The target was a tyrosine-protein phosphatase from Kribbella, or possibly one domain of it: MTPVLNWPNCTNARDLGGLPLTDGGRIRAGALVRSDNLDQLTDAGIAAVRAAGVSRIVDLRSGWECEKFPSPFTHDDRWLNVPLTDPADPDVSTSELFEQYRILIDDYPDRFASAITAIAEAPPGCVVLTCHAGKDRTGLVTALALALTGVPPAAIATDYAITNLTESRPGFDLPTAETMLRVLAHLDAAYGGPIPYVVQAGAATTHLASLTTRLSQVVRQG

The starting design was a 63-residue minibinder: LRVSDRATSDEIKEIAYRFASDPEYFRIERLLYLAKQSGGAEAEAYRAEAREVLRRVIERNAQ

The site on the target combined a helical patch, made of W64, E65 and K68, with surrounding loops that held D39, R61, H132, F172 and the stretch from P87 to D91. The binder met it with its first two helices and the loop between them. Nothing was tested at the bench: every structure and every change in binding was computed. Each new design was made from the best one so far, called the working design, and compared with it. All swaps were in the binder.

The first design made the swap K13E in the first helix, where the lysine lay against the target's W64 and K68. Set against the starting design, the variant was predicted to be a stronger binder. The glutamate kept both neighbors, hydrogen-bonded to W64 and reached the target's F69, while the binder's E29 also settled against W64. Removing a positive charge from beside K68 probably helped. K13E was carried forward.

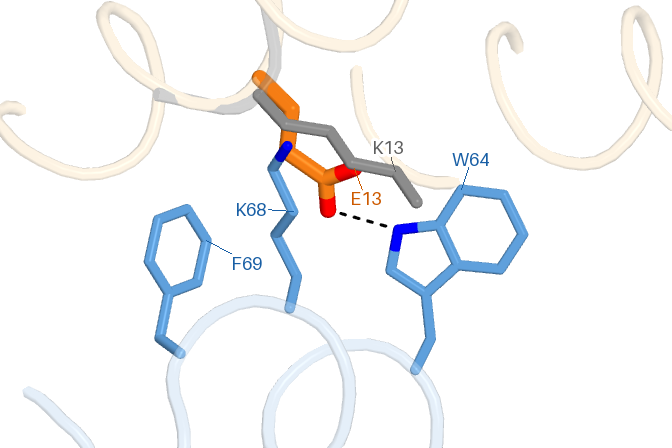
K13E beside the target's W64, K68 and F69, with the old side chain in gray, the new one in orange and target residues in blue. These views use one predicted model apiece and draw its polar contacts as dashes; the description keeps to bonds found in a majority of the models.

Next came Y17Q+A20P. Y17, in the first helix, hydrogen-bonded to the target's R61 and, through a backbone contact, to H132, and rested on E65, F69 and H132. A20, in the loop, also touched H132. Carrying these swaps, the binder was expected to interact far more weakly than the working design, and it had no reliable placement on the target. Glutamine lacks a ring and proline restricts the backbone, so either could have been responsible.

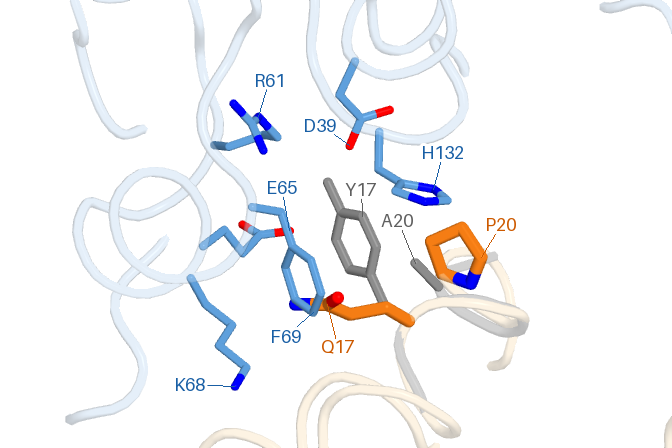
Y17Q+A20P laid onto the earlier design's pose, near the target's R61, E65, F69 and H132.

K36E reversed a charge in the second helix, where the lysine leaned on the target's W64. The model expected binding to fall. E36 gained a hydrogen bond to W64 and a salt bridge with the target's K68, but the binder's E13 lost its own bond to W64, and its Y33 slipped off that ring. The new contacts may have cost more than they returned, and the swap was set aside.

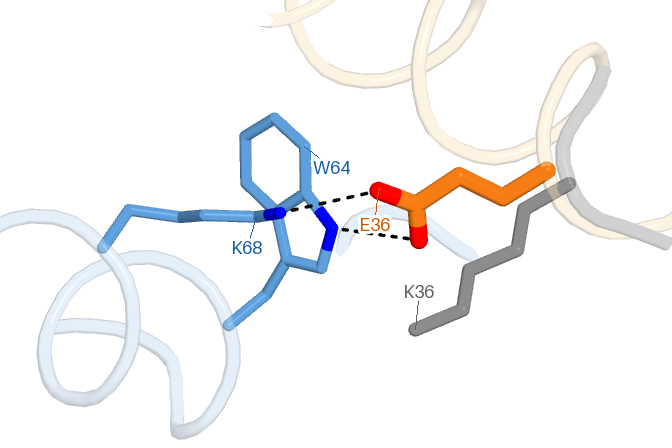
K36E with the target's W64 and K68.

Y25N+R27N+R30Y altered the second helix. Y25 hydrogen-bonded to the target's E65, R27 formed a salt bridge with D91, and R30 lay along P87, P90 and D91 while bonding to the backbone of D89. This variant was predicted to be a much weaker binder than the working design, and no dependable pose emerged. Removing both arginines from beside an acidic loop was a plausible cause, though the loss of Y25 could also have mattered.

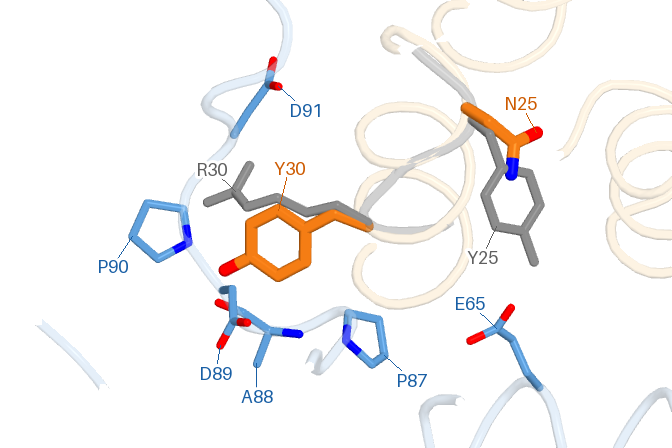
R30Y and Y25N laid onto the earlier design's pose, with the target's E65 and P87 to D91.

E24L+L32A+K36E also lay in the second helix. E24 only grazed the target's S93, L32 grazed W64, and K36 rested on W64. With these swaps, the modelled interaction was stronger than that of the working design. L24 and A32 remained marginal contacts, and E36 lay against W64 and paired with the target's K68, which the binder's E13 no longer packed against. Since K36E alone had been unfavorable, one or both companions apparently made the difference. A smaller residue at 32 may have eased crowding around W64, but the contacts did not settle this. All three swaps entered the working design.

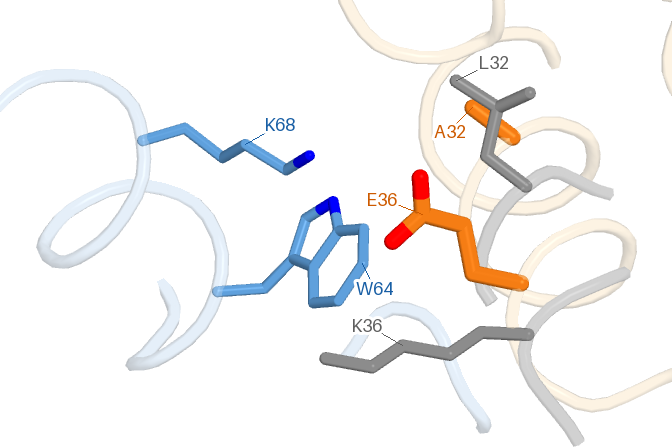
K36E and L32A with the target's W64 and K68.

In A20V+R30H, the alanine had touched the target's H132, and the arginine had lain on P87 and D91 and bonded to the D89 backbone. Predicted binding fell steeply. V20 reached A133 as well as H132, and H30 bonded to the backbone of P87 and D89. Elsewhere, the binder's Y17 and Y25 lost their hydrogen bonds to the target's D39 and E65. A bulkier valine or a shorter, mostly neutral histidine may have shifted the binder, so the pair was dropped.

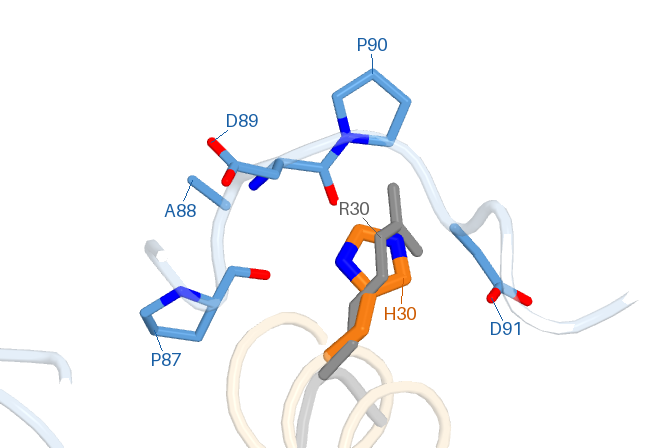
R30H against the target's loop from P87 to D91.

E13P+R27K+R30W came next. E13 now hydrogen-bonded to the target's W64 and paired with K68, R27 paired with D91, and R30 held the D89 backbone. Relative to the working design, the variant was computed to be a far weaker binder, and its position on the target was uncertain. Lysine preserved the charge at 27, so the likelier culprits were a proline within a helix and a bulky tryptophan in place of R30.

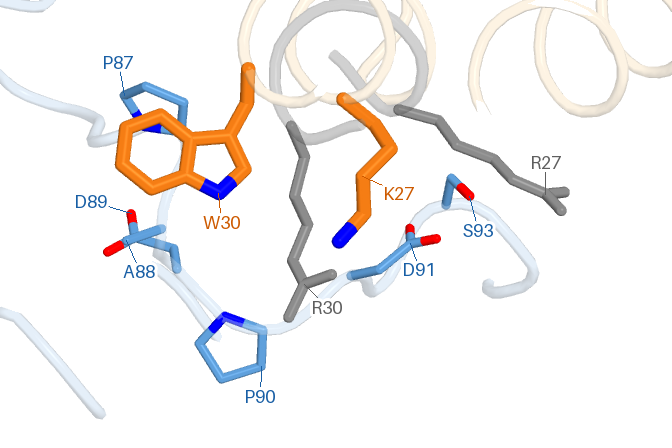
R30W and R27K with the target's P87 to D91 and S93.

E13K+R27S+Q63N replaced the glutamate bound to the target's W64 and K68, the arginine paired with D91, and a terminal glutamine with no lasting contact. The resulting interaction was predicted to be much weaker than the working design's. K13 still touched W64 but put a positive charge beside K68. S27 hydrogen-bonded to D91 and S93, and N63 brushed the target's R169. Repulsion at 13 agreed with the first design's result, although the lost salt bridge at 27 may have contributed.

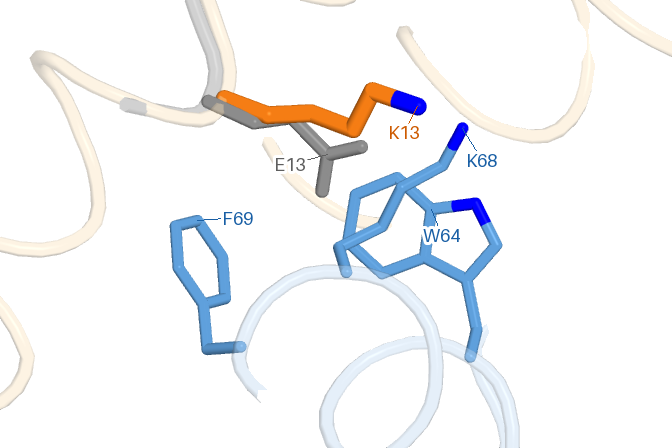
E13K near the target's W64, K68 and F69.

E13D+F26H+R30F shortened the acid facing the target's W64 and K68, replaced a phenylalanine resting on R137, and changed the arginine at the D89 backbone. The model expected binding to drop sharply and could not place the binder with confidence. Phenylalanine cannot donate the side-chain hydrogen bonds of R30, which offered one explanation, but the three effects could not be separated.

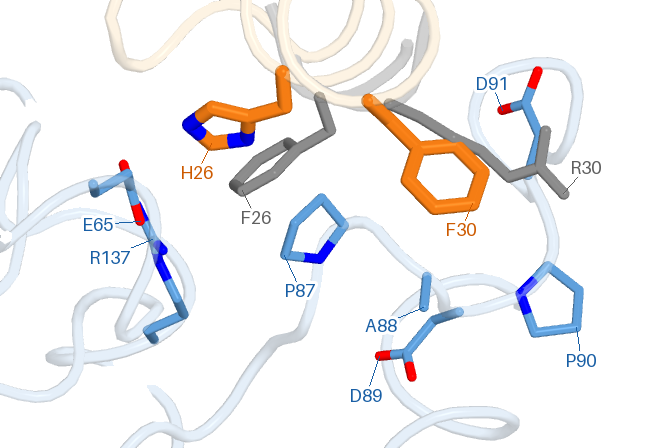
R30F and F26H laid onto the earlier design's pose, with the target's E65, P87 to D91 and R137.

D10P+F26L+R60Y spanned all three helices. D10 formed a salt bridge with the target's K68, F26 rested on R137, and R60 had no lasting contact. The variant was predicted to bind about as well as the working design, which was retained. P10 and Y60 made no steady contact, while L26 still rested on R137. Among other shifts, the binder's R18 gained a salt bridge with the target's D39, and its Y25 lost the bond to E65. Gains may have offset losses, and position 26 did not seem to require a ring.

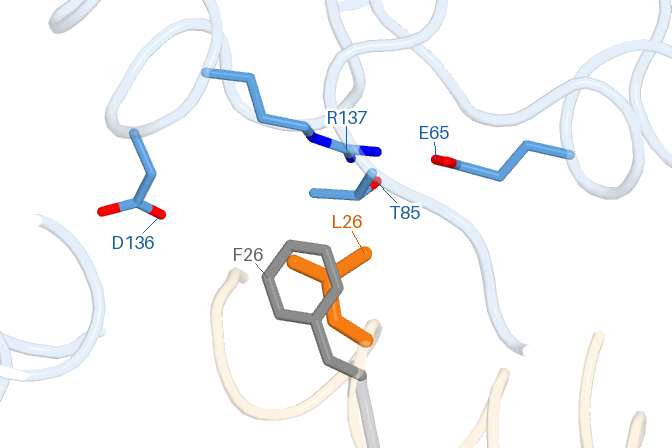
F26L with the target's E65, T85, D136 and R137.

Y17K+S21E+Y33G followed. Y17 hydrogen-bonded to the target's D39 and R61 and lay on F69 and H132. S21 touched F172 and made a backbone hydrogen bond with K135, and Y33 covered W64, P87 and A88. So altered, the binder had a far weaker computed interaction than the working design, with no trustworthy pose. Losing both tyrosines probably stripped away much of the packing surface, and glycine also tends to loosen a helix.

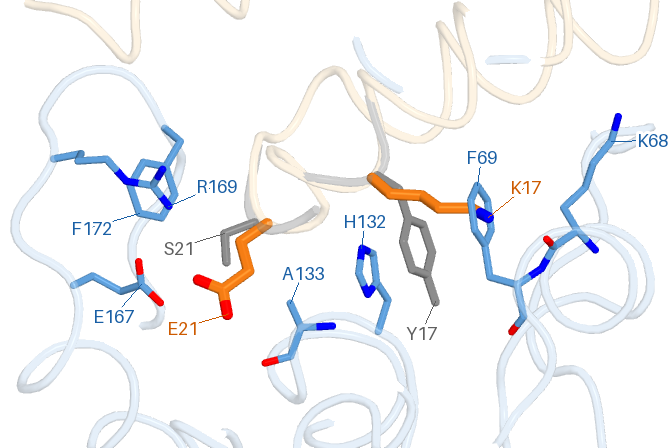
Y17K and S21E laid onto the earlier design's pose, near the target's F69, H132, E167 and F172.

E13F+R27Y exchanged charged residues for aromatic ones. E13 had bonded to the target's W64 and paired with K68, and R27 had paired with D91. Here the model expected binding to rise. F13 nestled among W64, E65, K68 and F69, and Y27 lay against D91, while the binder's R30 added a bond to the target's A88 backbone. Both salt bridges were therefore dispensable in this combination. A ring plausibly suited the aromatic surroundings of position 13, though neither swap was tried alone. Both joined the working design.

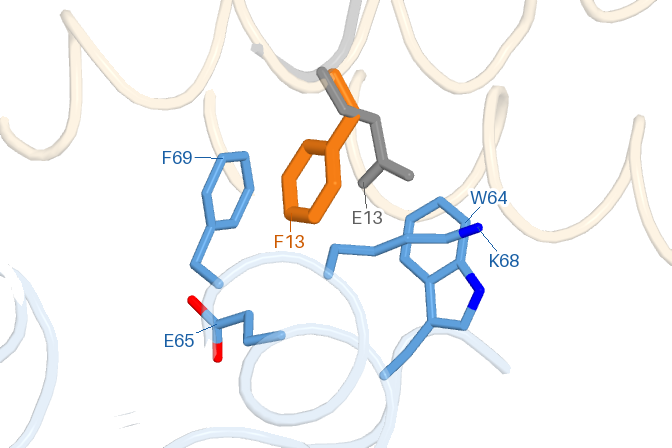
E13F among the target's W64, E65, K68 and F69.

In P23D+Y33N, the loop proline had rested on the target's D173, and the tyrosine on W64, P87 and A88. Against the working design, this was a much weaker binder in the prediction. D23 touched the target's G171 and brought its negative charge close to D173, while N33 scarcely reached W64 and P87. Repulsion and lost packing were both likely costs.

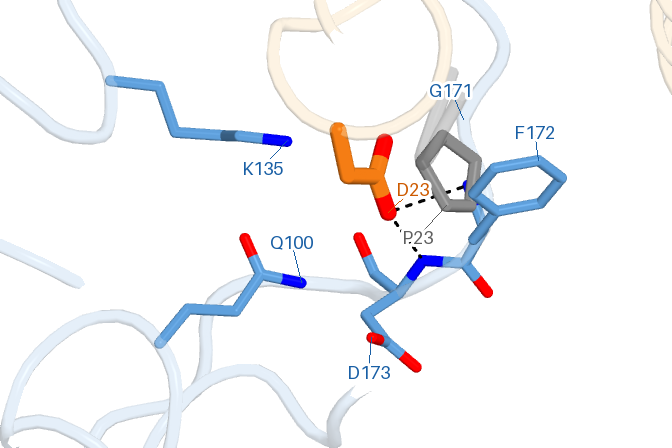
P23D near the target's G171, F172 and D173.

Y17F+L24N removed the hydroxyl from the tyrosine bonded to the target's D39 and R61, and replaced a leucine that just brushed S93. The modelled interaction was weaker than that of the working design. F17 kept its place on F69 and H132 and touched N37 and D39, but the side-chain hydrogen bonds were gone. N24 made no lasting contact, and the binder's R30 lost its bond to the target's A88. The missing hydroxyl was a likely cause, though L24N may have shared the blame.

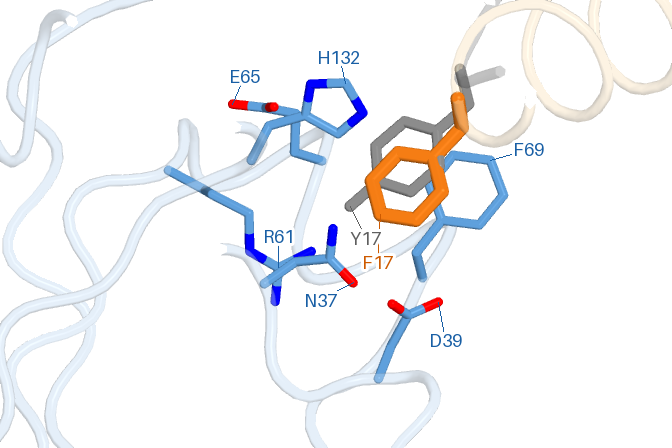
Y17F among the target's N37, D39, R61, F69 and H132.

Y17L+E29M changed the same tyrosine along with E29, which hydrogen-bonded to the target's S62 and lay on W64, P87 and the similarly charged E65. Binding was expected to fall a long way, and no convincing pose was found. Any relief of repulsion from E65 apparently could not make up for losing the ring and hydroxyl at 17, the bond to S62, or both.

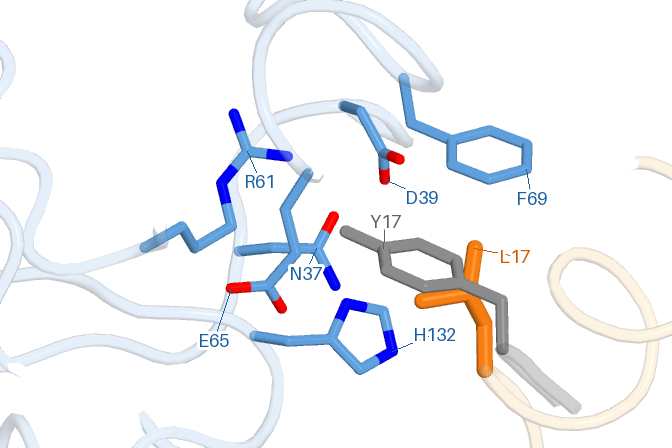
Y17L among the target's N37, D39, R61, F69 and H132.

The best design overall was thus the one produced by E13F+R27Y, which differed from the start by K13F+E24L+R27Y+L32A+K36E. It had a confidently modelled interface and was predicted to bind far better than the starting design.

Its sequence was: LRVSDRATSDEIFEIAYRFASDPLYFYIERLAYLAEQSGGAEAEAYRAEAREVLRRVIERNAQ

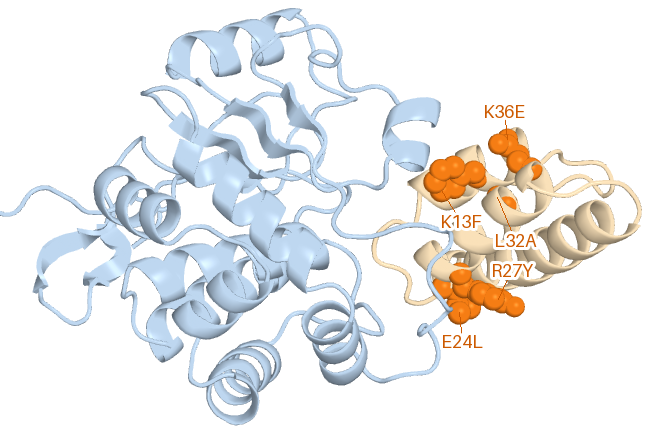
The final complex, with the target in pale blue, the binder in pale orange and the side chains that differ from the start as orange spheres.

Taken together, the predictions favored a binder with tyrosine at 17, its ring on the target's F69 and H132 and its hydroxyl toward D39 and R61. They favored arginine at 30, bonded to the backbone of the target's A88 and D89, and tyrosine at 33 across W64, P87 and A88. Every design that replaced one of these fared worse, although always with other swaps present.

Near the target's W64 and K68, the preferred arrangement was phenylalanine at binder position 13, with glutamate also preferable to lysine there. Glutamate at 36 was favored only in the company of A32 and L24. Position 27 accepted arginine or tyrosine against the target's D91, and position 26 accepted phenylalanine or leucine against R137. The predictions argued for avoiding a positive charge at 13 beside the target's K68 and, less certainly, an acid at 23 beside D173 or a replacement for the alanine at 20. They also warned against accepting a new salt bridge or hydrogen bond without checking what its neighbors had lost.